The target is the probable RNA-binding protein MJ0652 from Methanocaldococcus jannaschii: MVIFMTEEQKRKLTGKMKRMLRAKAHHLEPVVWVGKEGSEKVIKEVDRQLKERGLIKVKVRKAALLYEDKYEIAEKLAKACDAEVVSVVGHVITLFRPREGWKKYLAKKPKKKVKKDEKIIELFEKFKKKAVKE

The starting binder is a nanobody of 121 residues: EVQLVESGGGLVQAGGSLRLSCAASGFTFIVRGMDWYRQAPGKQRVVVASITFSDKIAYSNSVKGRFTISRDNAKNTVYLQMNSLKPEDTAVYYCAASLSSKLFGRRPNYWGQGTQVTVSS

Predicted starting complex, target first:
């Protein structure tokens, strides 16, 4: 089995890209809540929401903080769902996983998309140049 | 049904090497810290190596430089490579899993059955 290894294995979003994603997410409502059973309980639902939407908010309830801090929750959800943390503000975590997968964010192969929700993906594609000869 | 299944224990001469494996199932491996503990005859169970879900690693002083913990998230497996073994490494070795992100001093939620390691002089 071949794991899709993104270049650098860290598909790091630039600061500019994170700012754009935060702006896009500003008007989104949370779609997943982490409660007293912790981050592990919601991993499947977070994965499903990321697959459908690409950019989501997760609300952390007070009871979840008894055993995990909110940054730990964010890191665990991102790692388990192959996503990036866009922001953690108050008790709201914003997560991003491009719907077509991370493969398109390799430095050499951007892919254009025309959907409004995917303008961030298109920006990645514009910044990635074709491979040079040699 | 959570399972942690250790393997790779046995009898080895001093100076030798063993590699322990711990196959995990029934929980979300990638978000759990994994530890190796050991219990020598007549002694308390103590942690010897820890690896967090974010791959931070720590060792007890007694094994540092000789043992290496690693994890393979694709196979839900944690390993302990034990080199330069000494008779004082003789113990039952336990794999453990924990929700906490702390190294050492954690309270594991799940334990394996243990595997015996015996180092003869």
């Amino acid at each position: 089995m071949v794991i899709f290894m993104t270049e650098e294995q860290k598909r790091k979003l630039t600061g500019k890209m994170k700012r754009m994603l935060r702006a896009k997410a500003h008007h989104l409502e949370p779609v997943v809540w982490v409660g007293k059973e912790g981050s592990e309980k919601v991993i499947k639902e977070v994965d499903r929401q990321l697959k459908e939407r690409g950019l989501i908010k997760v609300k952390v309830r007070k009871a979840a903080l008894l055993y995990e801090d909110k940054y730990e929750i964010a890191e665990k959800l991102a790692k388990a769902c192959d996503a990036e943390v866009v922001s953690v503000v108050g008790h709201v975590i914003t997560l991003f996983r491009p719907r077509e997968g991370w493969k398109k964010y390799l430095a050499k192969k951007p892919k254009k998309k025309v959907k409004k929700d995917e303008k961030i993906i298109e920006l990645f594609e514009k910044f990635k140049k074709k491979a040079v000869k040699e | 049904e959570v399972q942690l299944v250790e393997s790779g224990g046995g009898l080895v001469q001093a100076g030798g090497s063993l590699r322990l494996s711990c196959a995990a199932s029934g929980f979300t491996f990638i978000v759990r810290g994994m530890d190796w503990y050991r219990q020598a005859p007549g002694k308390q169970r103590v942690v010897v190596a820890s690896i967090t879900f974010s791959d931070k690693i720590a060792y007890s002083n007694s094994v540092k430089g000789r043992f290496t913990i690693s994890r393979d998230n694709a196979k839900n497996t944690v390993y302990l490579q034990m080199n330069s073994l000494k008779p004082e490494d003789t113990a039952v070795y336990y794999c453990a899993a924990s929700l906490s992100s702390k190294l050492f001093g954690r309270r594991p939620n799940y334990w394996g059955q243990g595997t015996q390691v015996t180092v003869s002089s």

The site is a mostly helical, heavily charged surface. Target E40 and I43 lie on one helix, and E72, E75, K76, K79 and A80 on another, preceded by the stretch from L65 to D69. Numbering runs sequentially along each chain, with no antibody scheme.

In the starting binder's CDR1 loop, T28 hydrogen-bonds to target E40, R32 forms a salt bridge with the same glutamate, and I30 and V31 supply nonpolar contact. In CDR2, F53 lies against target E75 and K76. In CDR3, L99 makes a backbone hydrogen bond with target K76, and S101 bonds to target E72.

All structures and outcomes here come from computation, with nothing measured at the bench. Each candidate is built from the best design so far, the template, and compared with it.

## Candidate 1: T28I, S100Y, G105P

With T28I in CDR1 and S100Y and G105P in CDR3, the design ranks about level with the template. Isoleucine gives up threonine's side-chain hydrogen bond to target E40 but keeps the backbone bond and the packing against E40 and I43. Binder S100 only grazes target E72, whereas the tyrosine reaches target Y67. Position 105 makes no lasting contact either way. Nothing is carried forward.

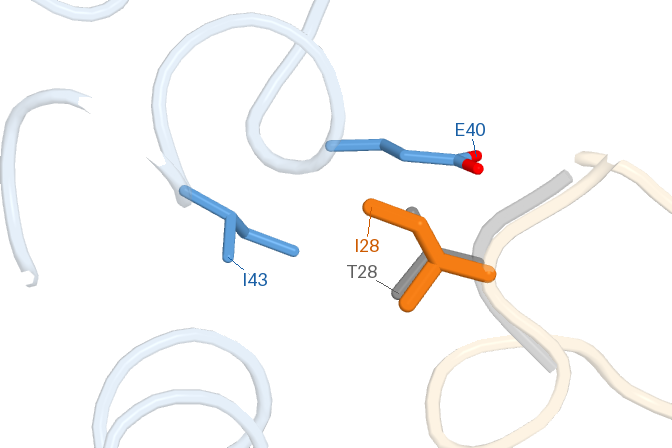
T28I beside target E40 and I43, with the old side chain in gray, the new one in orange and target residues in blue. Dashes in these pictures mark polar contacts in a single prediction; the text follows the consensus of the predictions, so the two can differ.

## Candidate 2: L103F

L103F, in CDR3, probably ranks lower. The leucine has no steady partner, while the phenylalanine rests on target Y67. Binder D55 gains a salt bridge to target K79 and binder K102 gains hydrogen bonds to the target backbone, but binder L99 loses its bond to target K76. Added contacts need not make a better design, and the template stays.

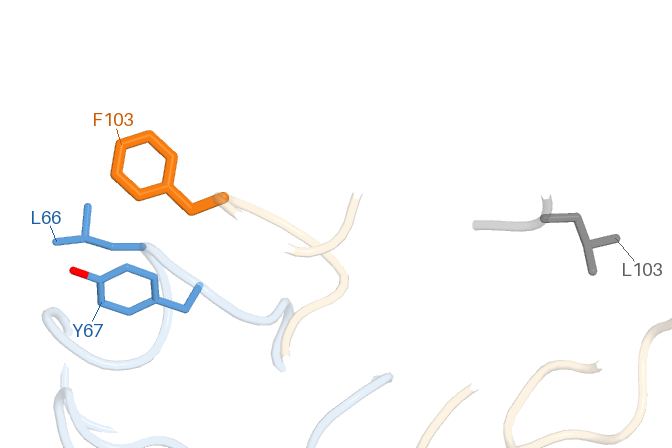
L103F near target L66 and Y67, with the old binder overlaid on the new pose.

## Candidate 3: T28I, S54N, S100Y

Combining T28I, S54N and S100Y ranks higher, and all three enter the template. In CDR2, S54 hardly reaches target E75, but the longer asparagine packs against it and donates a hydrogen bond. Binder I28 keeps only the contact with target I43, and binder Y100 merely brushes the surface. Binder F104 now meets target Y67, while binder L99 and S101 lose their hydrogen bonds. Comparison with candidate 1 points to S54N as the likely help, though it is not isolated.

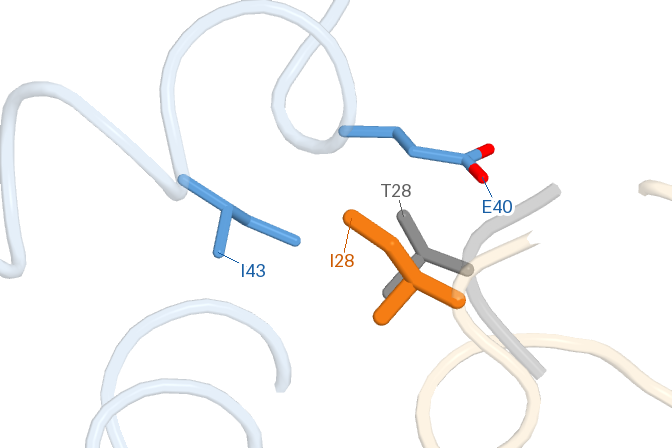
T28I with target E40 and I43.

## Candidate 4: I28K, I30E, F53R

The substitutions I28K, I30E and F53R rank far lower, and the binder can no longer be placed reliably. In the template, these CDR1 and CDR2 residues cover target I43, K79, A80 and the surface around E75. Charged groups are costly to strip of water, so they plausibly suit these packed positions poorly.

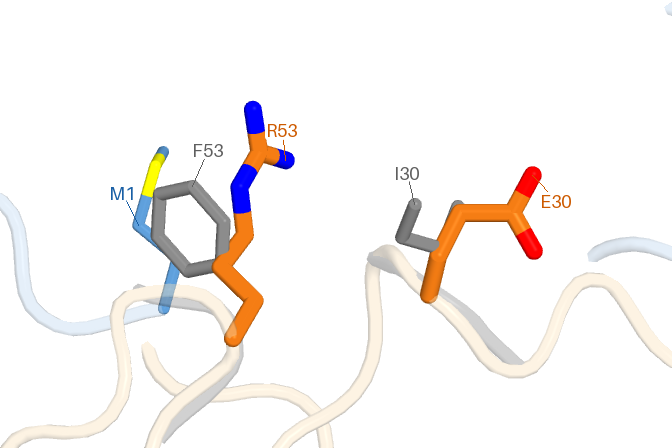
F53R and I30E with target M1, the old binder overlaid on the new pose.

## Candidate 5: L103I

L103I leaves the ranking essentially unchanged. In the current template this CDR3 leucine leans on target L66, and isoleucine does the same. The contact seems indifferent to where the nonpolar side chain branches, and leucine stays.

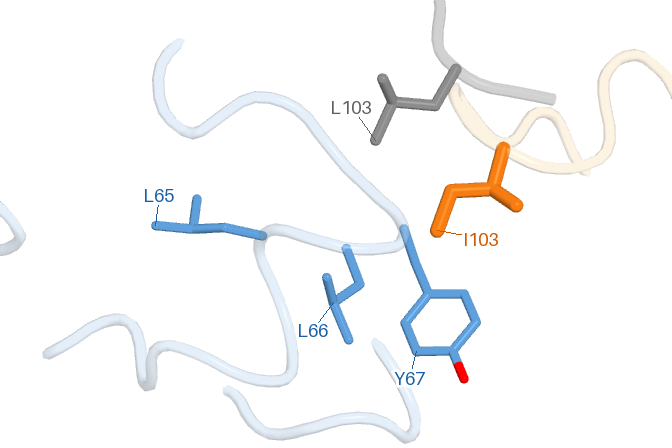
L103I beside target L65, L66 and Y67.

## Candidate 6: R32W, L103F, G105P

Together, R32W, L103F and G105P rank slightly higher and are carried forward. In CDR1, the salt bridge to target E40 gives way to a tryptophan that both hydrogen-bonds to the glutamate and packs against it, as an indole ring can. Binder residue 103 moves from target L66 to Y67, which binder F104 releases, and P105 stays out of contact. Binder Y100 also engages target Y67 and the E37 backbone, and binder L99 recovers its bond to target K76. The small gain belongs to the group.

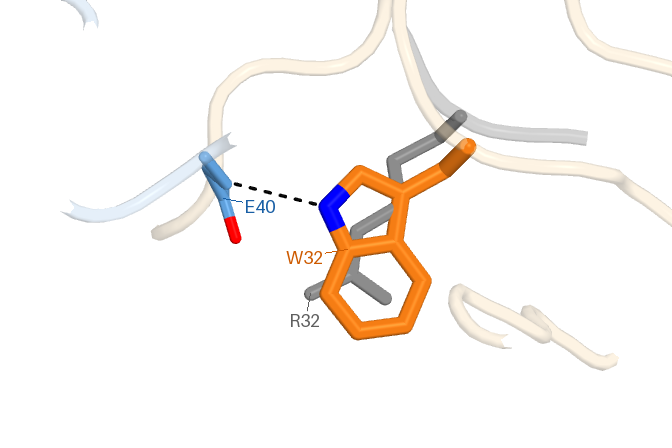
R32W next to target E40.

## Candidate 7: F27N, I28N, F53L

A design carrying F27N, I28N and F53L ranks far lower, with no dependable bound arrangement. Binder F27 only skims target E40 in the template, but I28 and F53 sit firmly against the two helices. Making CDR1 more polar while removing the CDR2 ring may take away too much nonpolar surface.

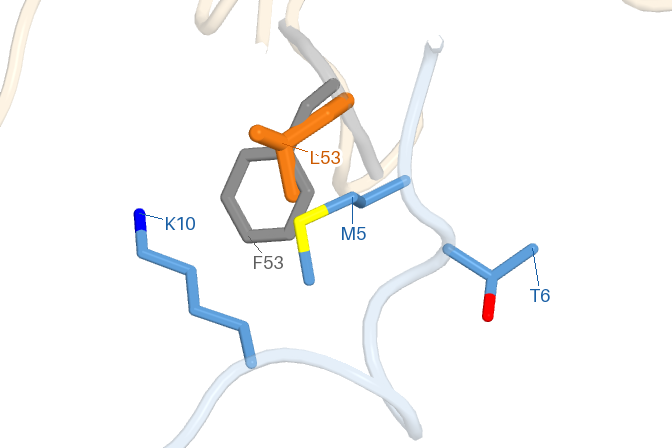
F53L with target M5, T6 and K10, the old binder overlaid on the new pose.

## Candidate 8: I28N

On its own, I28N ranks lower. Asparagine preserves isoleucine's contacts with target E40 and I43 and even adds a hydrogen bond to E40. Elsewhere, binder V31, F53 and K102 lose packing against target E40, E72 and D69 respectively, while other binder residues meet the target's C-terminal end. The local contacts don't explain the drop, although an amide may be a poor neighbor for the nonpolar I43.

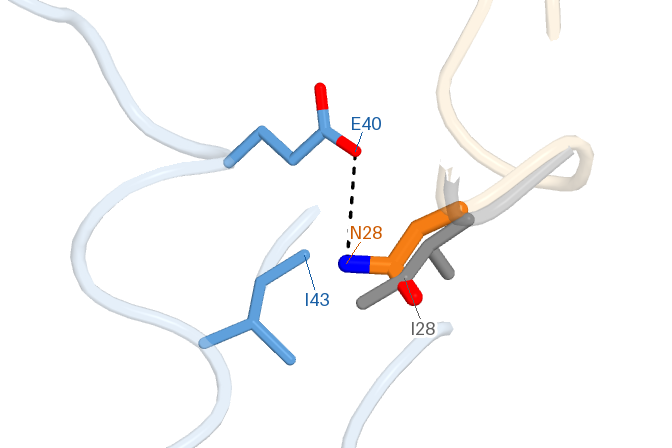
I28N at target E40 and I43, with the old binder overlaid on the new pose.

## Candidate 9: I28T, F103L, N109D

The ranking holds steady with I28T, F103L and N109D, so the template is unchanged. Threonine restores its side-chain hydrogen bond to target E40, leucine lets go of target Y67, and CDR3 position 109 has no stable contact before or after. In this company, threonine appears an adequate substitute at position 28, perhaps because it shares isoleucine's branched shape.

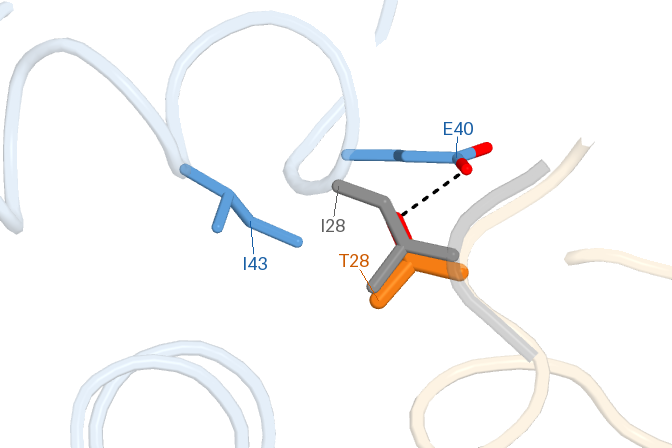
I28T beside target E40 and I43.

## Candidate 10: I30F

The single CDR1 substitution I30F ranks far lower. Isoleucine fits against target K79 and A80, whereas the phenylalanine version has no convincing placement. Both residues are hydrophobic, so size or shape is the likely problem: this spot may have no room for a rigid ring.

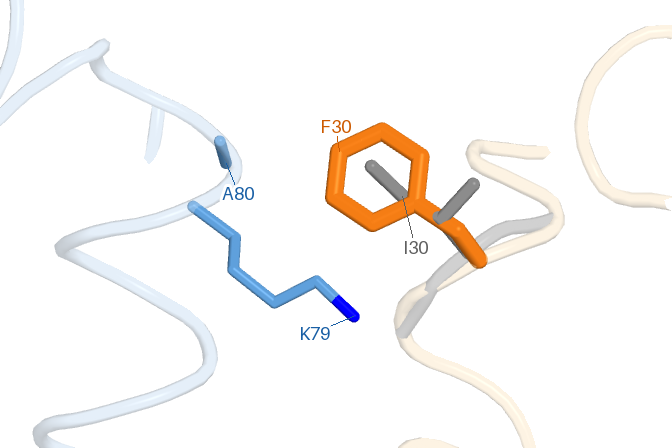
I30F with target K79 and A80, the old binder overlaid on the new pose.

## Candidate 11: I28A, F53Y, S101M

With I28A, F53Y and S101M, the design ranks far lower and its position on the target becomes uncertain. Alanine offers less surface to target E40 and I43, tyrosine adds a hydroxyl to the closely packed CDR2 ring, and methionine cannot reproduce serine's side-chain hydrogen bond to target E72. Any of these could contribute.

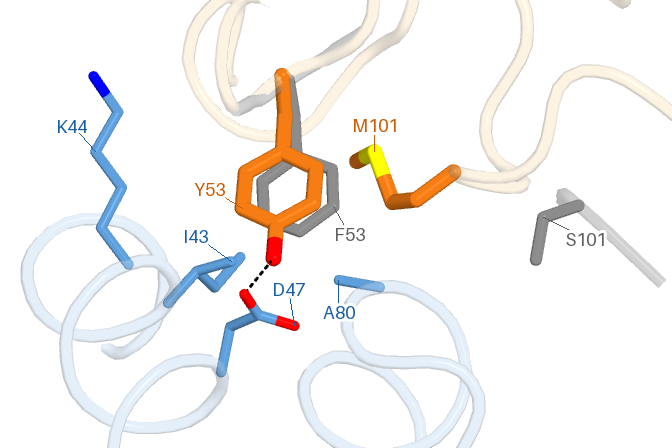
F53Y and S101M with target I43, K44, D47 and A80, the old binder overlaid on the new pose.

## Candidate 12: Y100S

Y100S, a return to the starting residue, ranks slightly higher and joins the template. The tyrosine lies against target Y67 and E68 and bonds to the E37 backbone; serine bonds to the Y67 backbone instead. Binder L99 gains packing on target E68 and binder V31 a backbone bond with target K76, although binder K102 loses contacts. A small residue may let CDR3 settle a little more comfortably.

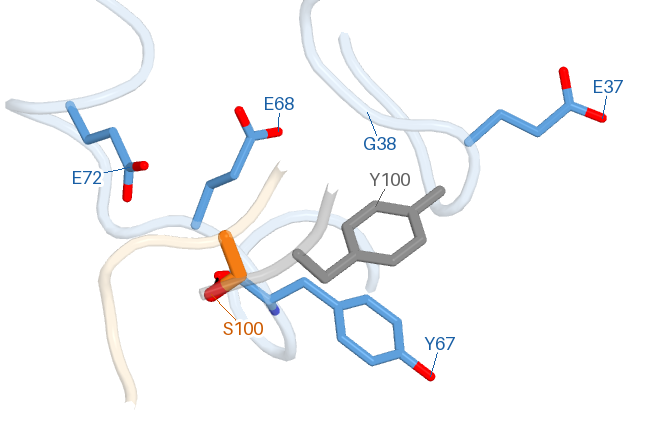
Y100S among target E37, G38, Y67, E68 and E72.

## Candidate 13: L99Y

Next door in CDR3, L99Y ranks higher and is kept. Leucine touches target E68 and makes a backbone hydrogen bond with K76. Tyrosine retains these, adds packing against target E40 and K76, and hydrogen-bonds to target S39 and the E40 backbone. Binder V31 gives up some contact in exchange. Tyrosine probably suits this spot because its ring can lie along the carbon stems of charged side chains while its hydroxyl reaches polar partners.

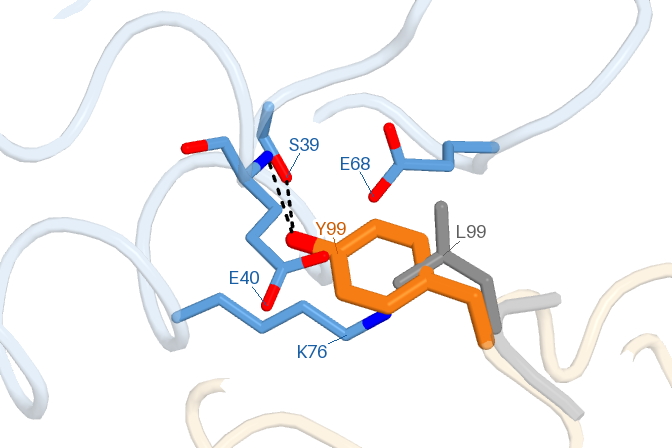
L99Y among target S39, E40, E68 and K76.

## Candidate 14: I28Y, S100H, K102M

The combination of I28Y, S100H and K102M ranks lower. Tyrosine keeps the contacts at position 28, and histidine adds packing on target Y67 and E68. Methionine, however, loses lysine's hydrogen bond to the target L65 backbone and moves from Y67 and E68 to D69, E72 and F124. The binder shifts, and its S101 no longer bonds to target E72. The lost CDR3 hydrogen bonds may outweigh the new packing.

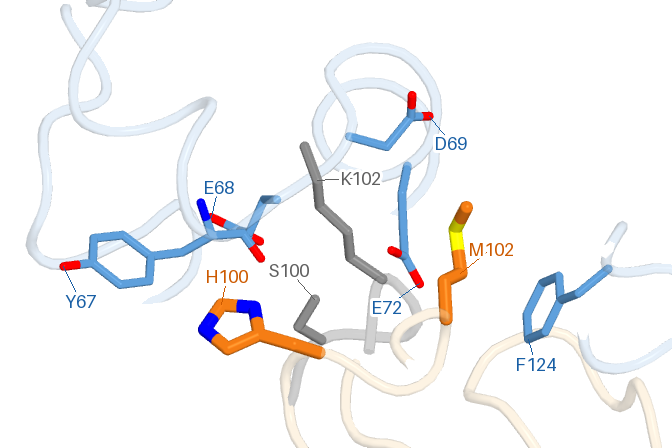
K102M and S100H with target Y67, E68, D69, E72 and F124, the old binder overlaid on the new pose.

## Candidate 15: F53R

F53R alone ranks far lower and leaves no trustworthy model of the complex. The CDR2 phenylalanine spreads across target E72, E75 and K76, with a backbone hydrogen bond to K79. Arginine might look attractive beside glutamates, but the result suggests that this patch acts as a nonpolar shelf, built from the carbon portions of charged residues.

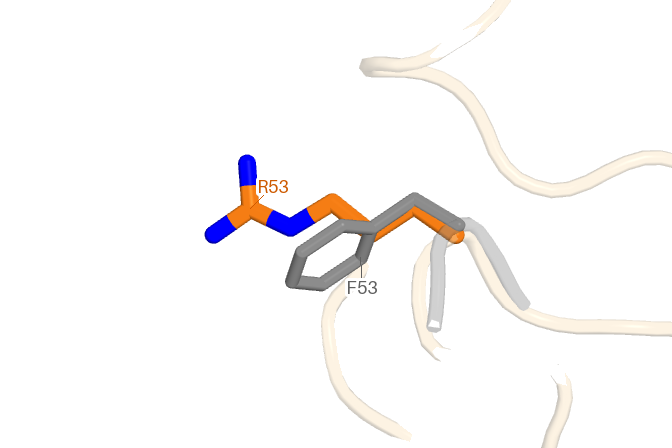
F53R, with the old binder overlaid on the new pose and no target residue near enough to draw.

## Candidate 16: I28N, N54Y, Y99N

Making I28N, N54Y and Y99N together gives a far lower rank. The binder shifts, and N28 scarcely meets target E40 and I43. Binder Y54 trades the hydrogen bond to target E75 for packing on E75 and F124. Binder N99 bonds to target K76 but loses the tyrosine's reach to S39, E40 and E68. All three loops give something up, so the cost may be shared.

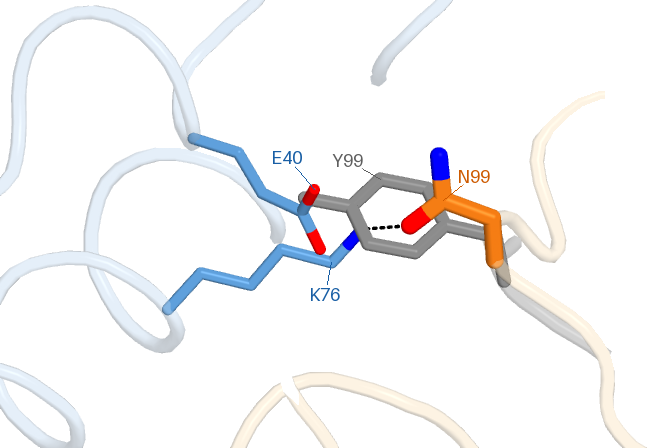
Y99N near target E40 and K76, with the old binder overlaid on the new pose.

## Candidate 17: F53D, Y99Q, S100R

This candidate, with F53D, Y99Q and S100R, ranks far lower. Its placement is too uncertain for new contacts to be read. It removes both rings that flank target K76 and puts a long, charged residue where serine bonds to the target Y67 backbone. Lost aromatic packing is a plausible cause.

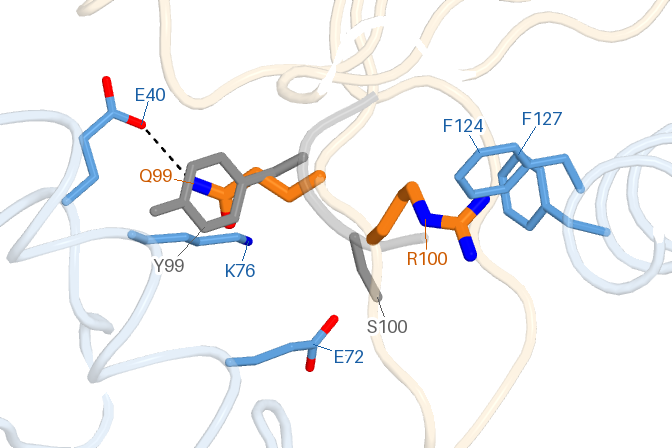
Y99Q and S100R with target E40, E72, K76, F124 and F127, the old binder overlaid on the new pose.

## Candidate 18: V31D, F53D, N54K

V31D, F53D and N54K also rank far lower, with no well-defined binding mode. In the template, binder V31 and F53 rest on target K76, and binder N54 bonds to target E75. The new charges look complementary to those partners, yet they apparently cannot replace a close fit.

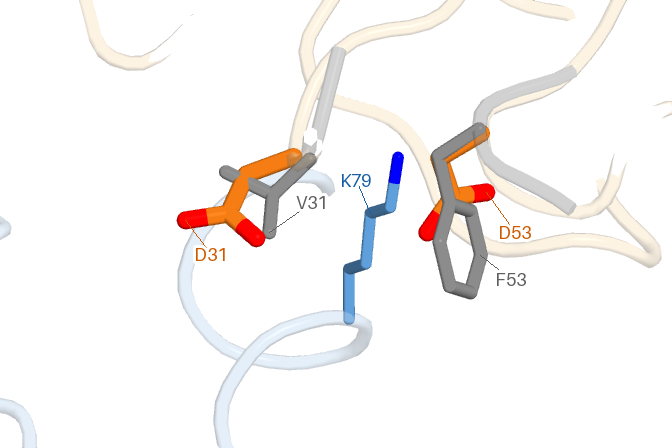
F53D and V31D with target K79, the old binder overlaid on the new pose.

## The resulting design

The best design is candidate 13: EVQLVESGGGLVQAGGSLRLSCAASGFIFIVWGMDWYRQAPGKQRVVVASITFNDKIAYSNSVKGRFTISRDNAKNTVYLQMNSLKPEDTAVYYCAASYSSKFFPRRPNYWGQGTQVTVSS

It carries T28I, R32W, S54N, L99Y, L103F and G105P, with position 100 back at serine. It ranks far higher than the starting nanobody, and its interface is predicted with confidence.

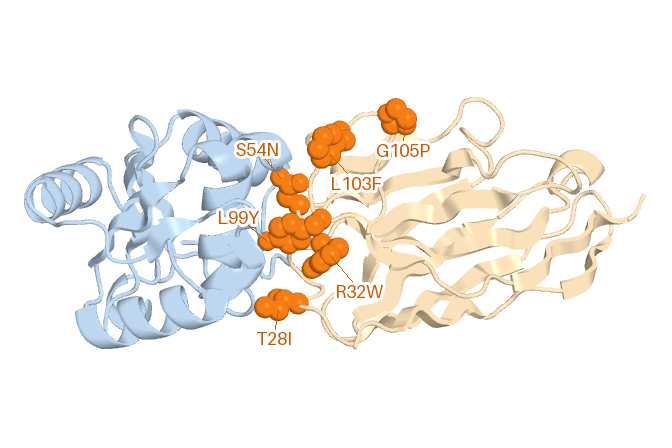
The whole final complex, with the target in pale blue, the binder in pale orange and side chains that differ from the start as orange spheres.

## What this target wants

Despite the site's many charges, the predictions favor mostly uncharged binder residues that pack along its side chains. Phenylalanine at binder position 53 covers target E72, E75 and K76. Tyrosine at 99, the clearest gain from a single substitution, links target S39 and E40 with E68 and K76. In CDR1, the favored residues are compact and branched: isoleucine or perhaps threonine at 28, isoleucine at 30 and valine at 31.

Around this core, the predictions favor hydrogen bonds: binder N54 to target E75, binder S101 to target E72, binder W32 to target E40, and binder S100 and K102 to the target backbone. Of these positions, only 100 is tested alone, where serine has a slight edge over tyrosine. Binder F103 and P105 lie outside the final interface and have no demonstrated benefit of their own.

The predictions argue against a bulky ring at 30, asparagine at 28 and charged replacements in the packed core. Above all, they favor leaving F53 in place: every candidate that replaces it ranks far lower, although only arginine is tested there in isolation.